The surface that the binder covers on ClpS, the ATP-dependent Clp protease adapter protein from Phycisphaerales, is a mixed one. Greasy side chains line two helices, acidic residues sit among them, and a loop rich in aspartate runs along one edge. ClpS is an adapter that delivers proteins to the Clp protease for degradation.

Target sequence: MVTAAPRSKTDTRNRTKQPRLWHVILLDDDHHTYEYVIEMMMLVFAHSIERGFEIAETVDSEGRAICLTTHLELAELKREQMTSLGPDPRMEESAGPMTVLLEPADDGDDA

Starting binder sequence: PLKQYAGEFLIGIAAMIKEVKAELKALGEEVDEDEEEIEEVDPEAFENFKGSSPLYEVFKSQKGNPASLKRRLKALRKLYRRMKAKYEAEQAQ

Here is the predicted structure of the unmutated complex.
């Protein structure tokens, strides 16, 4: 009866609160090409070709790169779109998509 | 680490640079020569690039006024230089 109202108020200010923004992160691997990453950045994110190359350079040099920072629903859609691109057709050893992570960019833990 | 695929990508970038330069000249804009000469584009290699990559169609779909075309030209020249240097470094190993 009444317990839901107090807990929902507490829950919205507790660990159940979702971050407003999430990083869509692309991880390095050795079964995809710079060209594949640039294509992904342009097709999925509408990034410029230069921005796509900068992201590919970051993946290669740092092991990971942020492709976009946005709200959760769009970040989840982007991850799905990225993984749907599958293997790199330029490489016979490429068997599937690159790995994509979602990480909180800023959450509400600071109170 | 990511692999770099063959020189066809460089040829595609070079062709896109030439197209942006031609568009700017057709609009009456000045086109600066940059730090590095872009090599002659092999028409067959460019057709292969267009057939094997969606990048050209995405590139053509991006609208531009003279200012945005100049930014794109600068960006494409930077990309060409960086990828060419990386390709040459890999060939020297």
């Amino acid at each position: 009866m009444v317990t839901a109202a107090p807990r929902s108020k507490t829950d919205t200010r507790n660990r159940t609160k979702q971050p407003r923004l999430w990083h869509v992160i692309l991880l390095d691997d050795d079964h995809h090409t710079y060209e594949y990453v640039i294509e992904m950045m342009m097709l999925v994110f509408a990034h410029s070709i230069e921005r796509g190359f900068e992201i590919a350079e970051t993946v290669d040099s740092e092991g990971r790169a942020i492709c976009l920072t946005t709200h959760l629903e769009l970040a989840e859609l982007k991850r799905e779109q990225m993984t749907s691109l599958g293997p790199d057709p330029r490489m016979e050893e490429s068997a599937g998509p690159m790995t994509v992570l979602l990480e909180p960019a800023d959450d509400g833990d600071d109170a | 680490p990511l692999k770099q695929y063959a020189g066809e990508f460089l040829i595609g970038i070079a062709a896109m640079i030439k197209e942006v330069k031609a568009e700017l000249k057709a609009l009456g804009e000045e086109v600066d020569e940059d730090e590095e000469e872009i090599e002659e584009v092999d028409p067959e290699a460019f057709e292969n690039f267009k057939g094997s990559s969606p990048l050209y169609e995405v590139f053509k779909s991006q609208k531009g006024n003279p200012a945005s075309l100049k930014r794109r030209l600068k960006a494409l020249r930077k990309l060409y230089r960086r990828m060419k240097a990386k390709y040459e470094a890999e060939q020297a190993q």

The binder is a 93-residue minibinder. Its first loop lies along the target's Asp28 to Tyr34 stretch, where binder Leu2 sits among His32, Tyr34, Val37, Ala56 and Val59. Phe9, on the binder's first helix, rests on target Glu35 and Ile38. The third helix brings Pro54, Leu55 and Val58 to Glu39, Met42 and Leu43. The fourth sets Leu79 and Met83 against Ile49, Phe53 and Tyr34, while Lys78, Arg82 and Lys86 form salt bridges with Glu50, Glu57 and Asp60.

Structures and outcomes alike are computed, not measured: each change in binding reflects how favorably a structure prediction model rates that variant's interface.

The first mutant carries Y5H and V20A. The model suggests that this pair leaves affinity for the target where it was, so the best design so far is still the starting one. Tyr5, in the first loop, rests on target Glu35 and Arg90 and makes a backbone hydrogen bond to Glu35. His5 gives up the Glu35 contacts, but its side chain hydrogen-bonds to the backbone of Arg90. Perhaps one polar contact makes up for the other. Residue 20, on the first helix, has no steady target contact before or after.

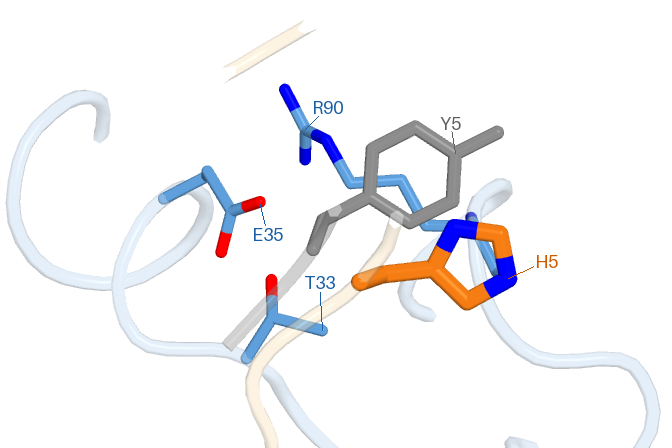
Close-up of Y5H, with the old side chain in gray, the new one in orange and target residues Thr33, Glu35 and Arg90 in blue. Each close-up shows one of several predicted models, with close polar atoms joined by dashes; the description keeps to bonds found in a majority of the models.

The next mutant combines L2K and A75E. If both substitutions are made, the binder is predicted to bind the target worse, and the best design so far is unchanged. Leu2 is buried among greasy target side chains, with a backbone hydrogen bond to Asp60, and Ala75 sits against target Glu50. The model finds no dependable placement for the mutant, so the new contacts can't be read. A likely reason is charge: lysine enters a greasy pocket, and glutamate faces another glutamate. The pair doesn't show which matters more.

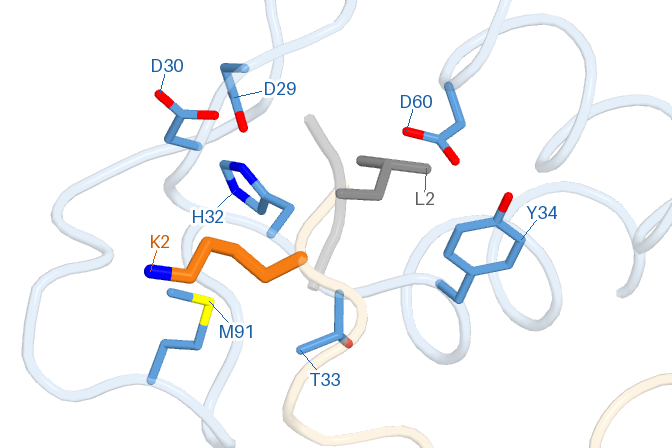
Close-up of L2K, with target residues Asp29, Asp30, His32, Thr33, Tyr34, Asp60 and Met91.

Q4N and P54A come next, made together in the binder: likely on par with the best design so far, which stays in place. Gln4 only grazes target Glu35, and Asn4 has no steady contact at all. Pro54, at the start of the third helix, rests on Glu39 and Leu43, whereas Ala54 keeps only a light touch on Glu39. Nearby, Tyr5 exchanges its backbone hydrogen bond to Glu35 for packing on Met91, and Ser53 now hydrogen-bonds to Glu35. These gains may offset the smaller side chain at position 54.

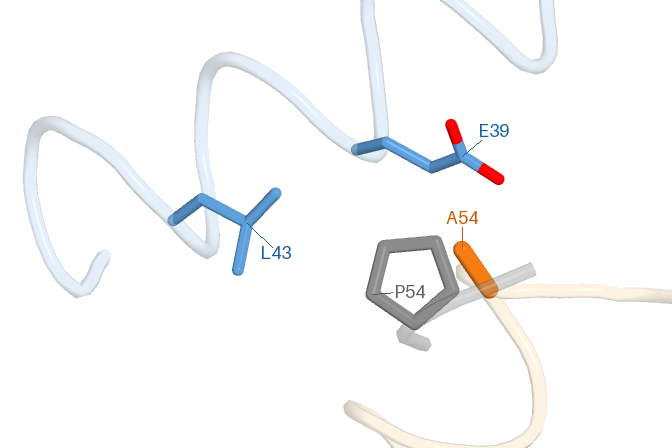
Close-up of P54A, with target residues Glu39 and Leu43.

Another mutant pairs L2F with P54M. Here's the takeaway: predicted binding holds steady, and neither substitution is kept. Phe2 remains against Tyr34 but loses Leu2's other packing partners and its backbone hydrogen bond to Asp60. Lys3 also loses its backbone pairing with His32 and Tyr34. At the other site, Met54 still rests on Glu39 and Leu43 and adds a backbone hydrogen bond to Glu39. Both new side chains are greasy, which may be why the losses in the loop are tolerated.

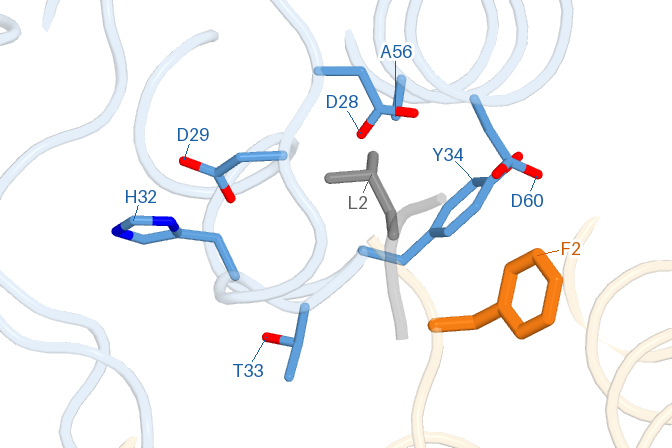
Close-up of L2F, with target residues Asp28, Asp29, His32, Thr33, Tyr34, Ala56 and Asp60.

M83F is tested alone. For this mutant, the predicted affinity declines, and Met83 stays. Met83 lies on the fourth helix, between target Tyr34 and Phe53. With phenylalanine there, the predicted complex is too uncertain to yield contacts. Since both side chains are greasy, loss of greasiness can't be the cause; the bulk of a rigid ring in a spot filled by a flexible chain may be.

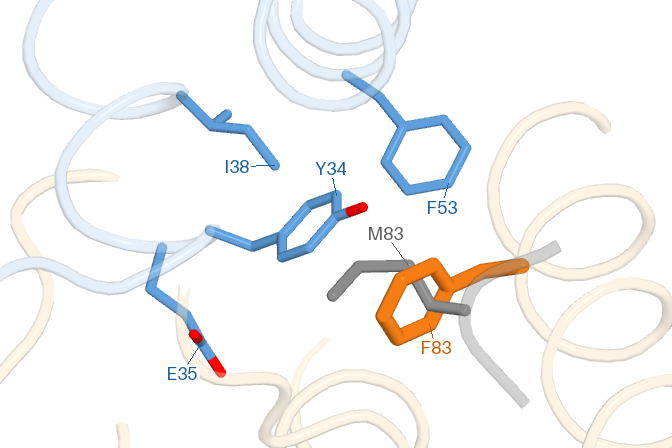
Close-up of M83F, with target residues Tyr34, Glu35, Ile38 and Phe53.

Q4N now appears by itself. The model suggests that it leaves affinity for the target where it was, and the best design so far keeps its glutamine. Both Gln4 and Asn4 do no more than brush target Glu35. The two side chains carry the same amide group and differ only in length, so a neutral result is plausible at such a lightly used position.

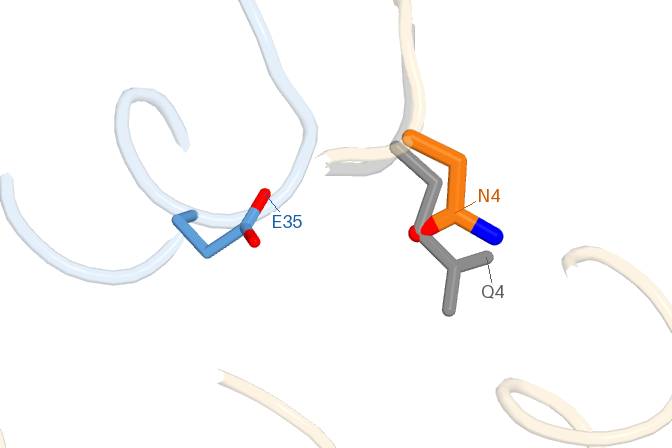
Close-up of Q4N, with target residue Glu35.

F9N is joined by P54M in the next mutant. With both substitutions, the binder is expected to bind the target worse, and both are dropped. Phe9 rests on target Glu35 and Ile38, and Pro54 on Glu39 and Leu43; the model can't settle the mutant into a trustworthy arrangement. P54M held steady alongside L2F, so suspicion falls on F9N, which swaps a greasy ring for a small polar side chain. That remains an inference, because F9N isn't tested alone.

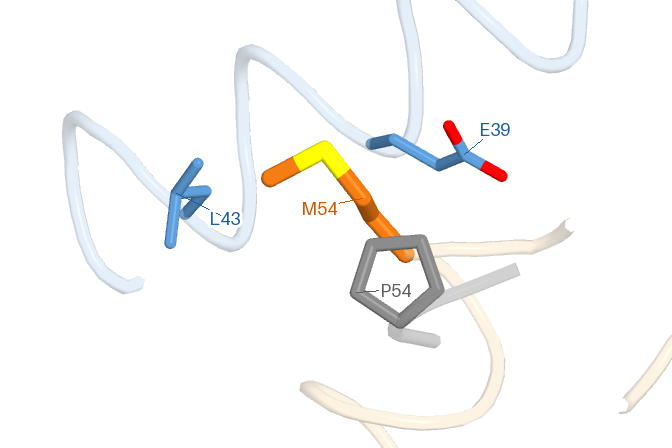
Close-up of P54M, with target residues Glu39 and Leu43.

S52D and L55S are made together in the binder: likely a poorer binder than the best design so far, which carries on unchanged. Ser52 merely skims target Arg90, but Leu55 is well buried against Ile38, Glu39 and Met42. The mutant's predicted position is unreliable, so its contacts stay unknown. Serine is smaller and more polar than leucine, which probably leaves the greasy patch poorly filled, though S52D can't be cleared of blame.

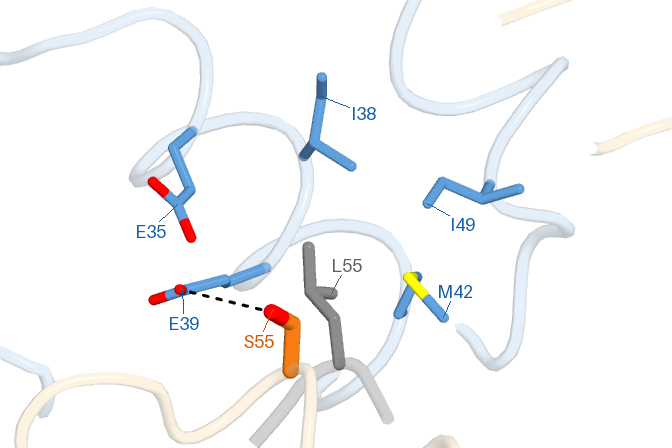
Close-up of L55S, with target residues Glu35, Ile38, Glu39, Met42 and Ile49.

K3N is a single substitution in the first loop. Here's the takeaway: binding is predicted to hold steady, and Lys3 is retained. Lys3 pairs backbone to backbone with target His32 and Tyr34 and rests on Met91. Asn3 keeps all of this, and its side chain adds a hydrogen bond to the backbone of Asp30. Elsewhere, Ser53 gains a hydrogen bond to Glu35, while Tyr5 loses its backbone bond to Glu35 and Pro54 its packing on Leu43. The backbone pairing doesn't depend on lysine's charge, which may explain the even result.

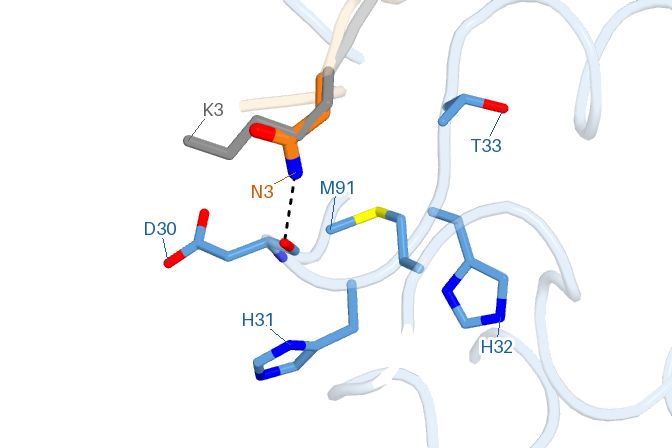
Close-up of K3N, with target residues Asp30, His31, His32, Thr33 and Met91.

L79K and M83Q fall one helical turn apart on the fourth helix. For this double mutant, the predicted affinity declines, and the best design so far keeps both original residues. Leu79 sits on target Ile49 and Phe53, and Met83 on Tyr34 and Phe53. No reliable pose emerges once they are replaced. A charged and a polar side chain probably suit this greasy strip badly, but the pair doesn't divide the blame.

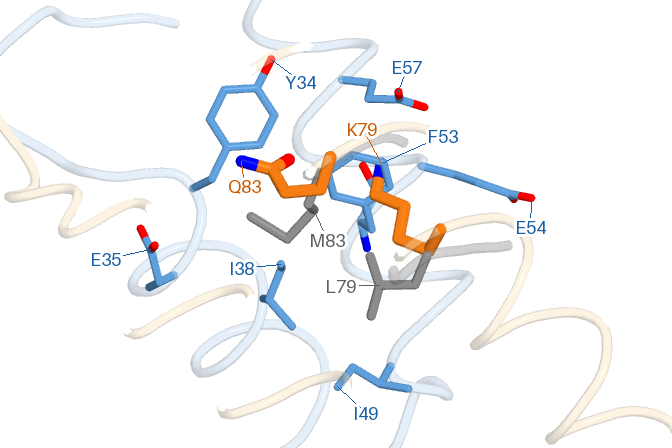
Close-up of L79K and M83Q, with the variant laid onto the earlier design's pose and target residues Tyr34, Glu35, Ile38, Ile49, Phe53, Glu54 and Glu57.

P1I and A75Q are introduced together. The model suggests that the pair leaves affinity for the target lower than before, so neither is carried forward. Pro1 lightly touches the acidic loop at Asp28, Asp29 and Asp30, as well as Asp60, while Ala75 rests on Glu50. The mutant's pose is too doubtful to show what replaces these contacts. A greasy isoleucine beside several aspartates is a plausible problem; so is the larger glutamine at position 75.

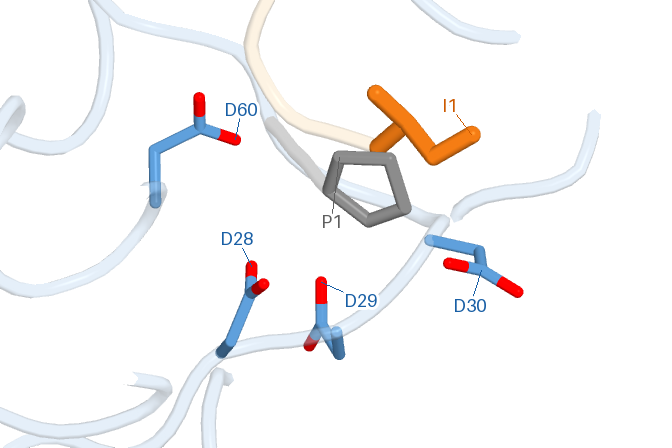
Close-up of P1I, with target residues Asp28, Asp29, Asp30 and Asp60.

S53N is tried alone. If it is made, the binder is predicted to bind the target worse, and Ser53 remains. In the best design so far, this loop serine hydrogen-bonds to target Glu39. The model loses confidence in the asparagine version's placement. Asparagine can also form hydrogen bonds, so its greater size is a likelier culprit than any lack of polarity.

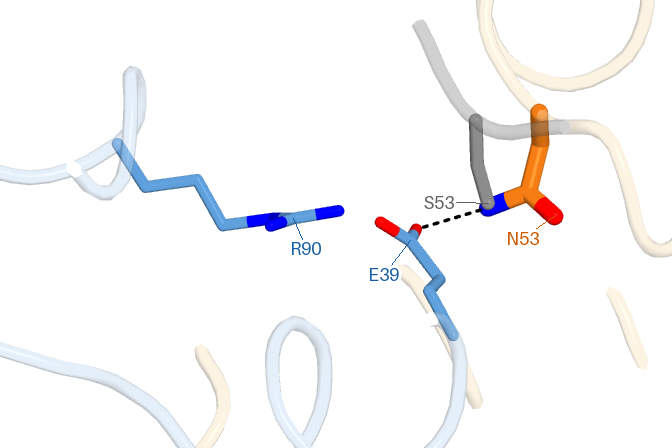
Close-up of S53N, with target residues Glu39 and Arg90.

R82G strips a side chain from the fourth helix of the binder: likely on par with the best design so far, which keeps its arginine. Arg82 rests on target Phe53 and forms a salt bridge with Glu57. Gly82 loses the salt bridge and hardly meets Phe53. Lys86, farther along the helix, gains a hydrogen bond to Tyr34, which may partly compensate.

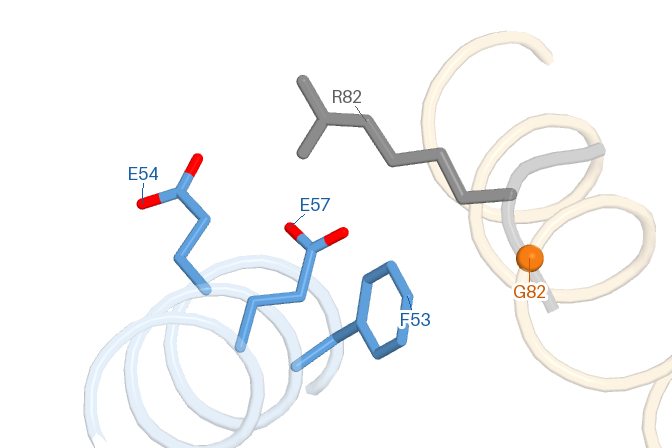
Close-up of R82G, with target residues Phe53, Glu54 and Glu57.

F9H is combined with Q62L. Here's the takeaway: predicted binding deteriorates by a large margin, and both substitutions are discarded. Phe9 rests on target Glu35 and Ile38, and Gln62, on the third helix, lightly touches Met42 and His47. The mutant has no dependable pose. Histidine keeps a ring but is more polar than phenylalanine, which may weaken its hold beside Ile38. How much Q62L contributes is unknown.

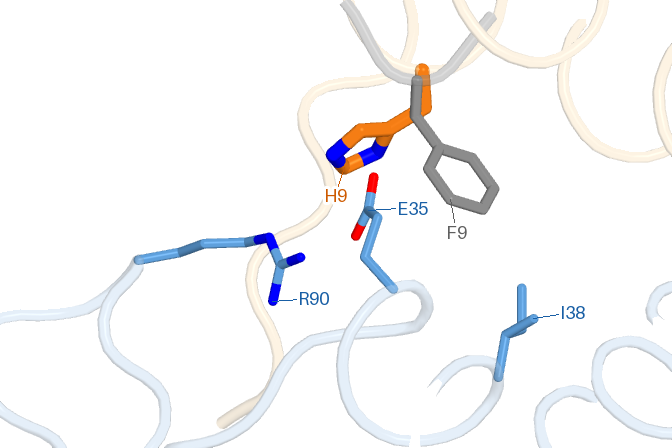
Close-up of F9H, with the variant laid onto the earlier design's pose and target residues Glu35, Ile38 and Arg90.

P1G and L79I are made together. For this mutant, the predicted affinity improves, and it becomes the best design so far. Gly1 turns Pro1's light touches on the acidic loop into a backbone hydrogen bond to Asp30. Ile79 stays on Ile49 and Phe53, as Leu79 did, and Lys86 gains a hydrogen bond to Tyr34. Glycine's lack of a side chain may help the chain's end approach the loop, but the two substitutions aren't separated.

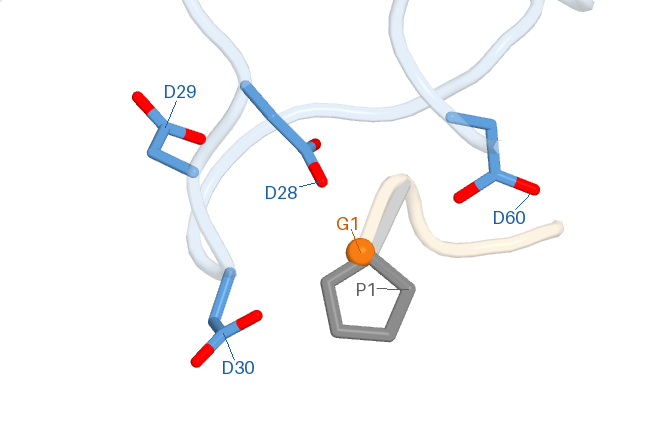
Close-up of P1G, with target residues Asp28, Asp29, Asp30 and Asp60.

P54S and R72D are added to that design. The model suggests that they leave affinity for the target higher than before, and both are carried forward. Pro54's packing on Glu39 and Leu43 gives way to a hydrogen bond from Ser54 to Glu39. Residue 72, without a steady contact as arginine, grazes Ile49 as aspartate. Tyr5 now packs on Thr33 and Met91, and Phe59 on Ile49, while Tyr5's backbone bond to Glu35, Ser53's bond to Glu39 and Ile79's packing on Ile49 are lost. Serine's small polar side chain suits a glutamate neighbor, though the credit can't be assigned to either substitution.

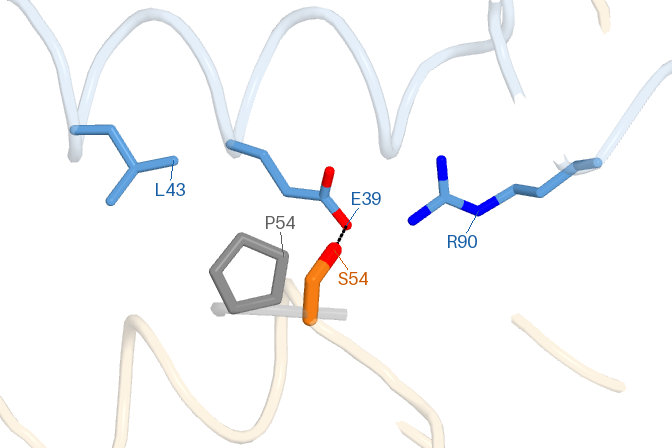
Close-up of P54S, with target residues Glu39, Leu43 and Arg90.

I17A shortens a side chain on the first helix. If it is made, the binder is predicted to bind the target better, and Ala17 joins the best design so far. Neither Ile17 nor Ala17 has a steady target contact. The one noted change is that Ile79 packs on Ile49 again. The contacts don't explain how a residue away from the interface brings this about.

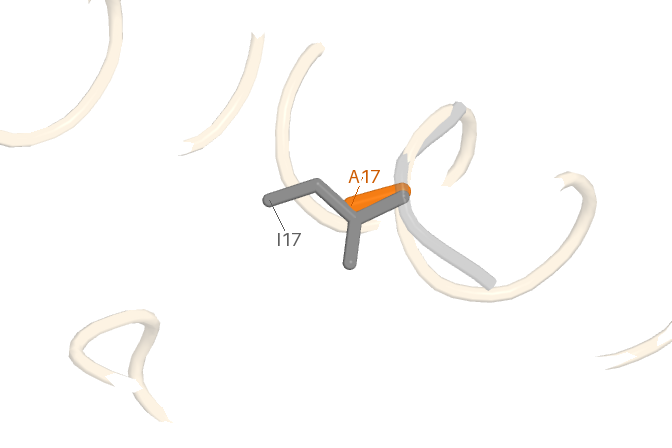
Close-up of I17A, where no target residue is close enough to be drawn.

I13L, also on the first helix, keeps a greasy side chain of the same size in the binder: likely a better binder than the best design so far, whose place it takes. Residue 13 has no steady target contact in either form. Elsewhere, Ser53 gains a hydrogen bond to Glu35, and Ser54 packs on Glu39 and adds a backbone hydrogen bond to it. In exchange, Phe9 leaves Ile38, Leu55 leaves Glu35, and Ser54 loses a hydrogen bond to Arg90. The direct contacts of residue 13 offer no reason for the gain.

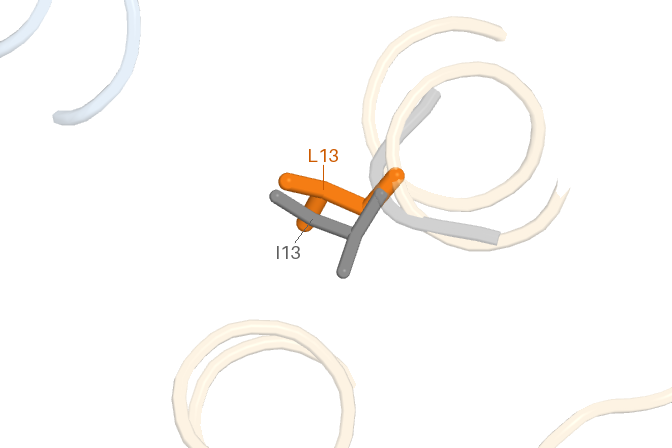
Close-up of I13L, where no target residue is close enough to be drawn.

E8R reverses a charge on the first helix. Here's the takeaway: predicted binding deteriorates, and Glu8 stays. Glu8 has no steady target contact, whereas Arg8 forms a salt bridge with target Glu35 and packs on Arg90. Phe9 returns to Ile38 and Leu55 to Glu35, but Ser54 no longer packs on Glu39, and Gln62 loses its side-chain hydrogen bond to the backbone of His47. The like charges of Arg8 and target Arg90 may offset the new salt bridge.

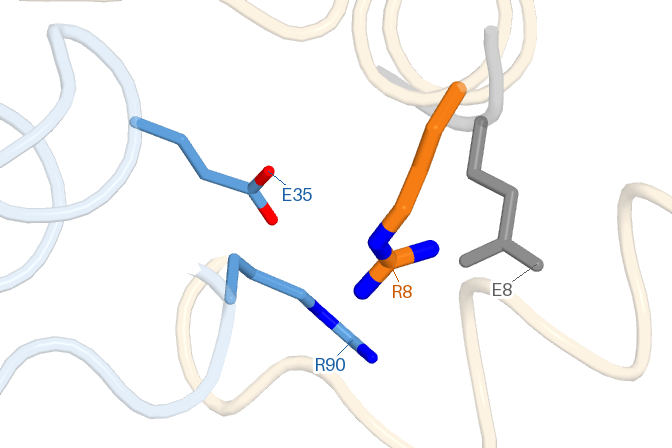
Close-up of E8R, with target residues Glu35 and Arg90.

The best design overall is therefore the one carrying P1G, I13L, I17A, P54S, R72D and L79I. It is predicted to bind far better than the starting binder, with a confidently modelled interface.

Final binder sequence: GLKQYAGEFLIGLAAMAKEVKAELKALGEEVDEDEEEIEEVDPEAFENFKGSSSLYEVFKSQKGNPASLKRDLKALRKIYRRMKAKYEAEQAQ

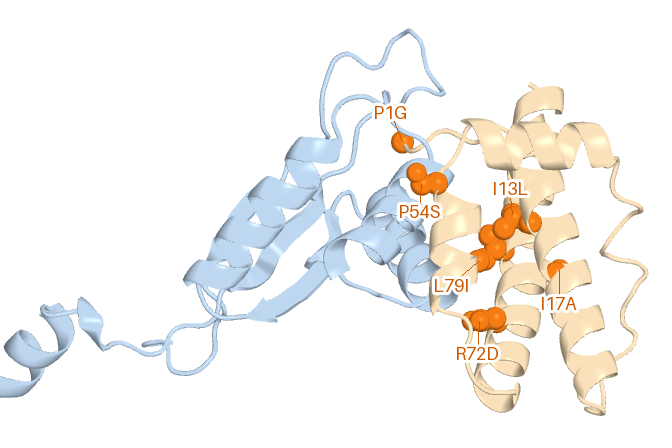
The whole final complex, with the target in pale blue, the binder in pale orange and the side chains that differ from the start shown as orange spheres.

For this target, the predictions favor a binder that keeps greasy side chains over the helical surface. Leu55 and Val58 cover Met42 and its neighbors, while Ile79 and Met83 cover Phe53, with Ile49 beside the first and Tyr34 beside the second. Position 83 gives the clearest warning, since phenylalanine alone weakens predicted binding there. Position 79 accepts isoleucine within an improved pair, while lysine appears in a weakened one. Position 9 seems to want phenylalanine: both polar replacements accompany losses, though never alone. Leucine is the safe choice at position 2, where phenylalanine is tolerated in a pair and lysine is suspect.

Around the acidic residues, small or positively charged groups look most suitable. Gly1 reaches Asp30 through its backbone, and Ser54 meets Glu39, but each arrives with a partner. Ser53 is best left alone, as asparagine is predicted to hurt. Lys86 pairs with Asp60 and Arg82 with Glu57, although losing Arg82 costs little in the predictions. Ala75, beside Glu50, is best kept small, because both larger polar replacements come with weaker predicted binding. Positive charge isn't welcome everywhere: near Arg90, an arginine at position 8 is unfavorable despite its salt bridge.

Finally, positions 13 and 17 improve predicted binding without touching the target, so residues behind the interface deserve testing too, even when the contacts can't say why.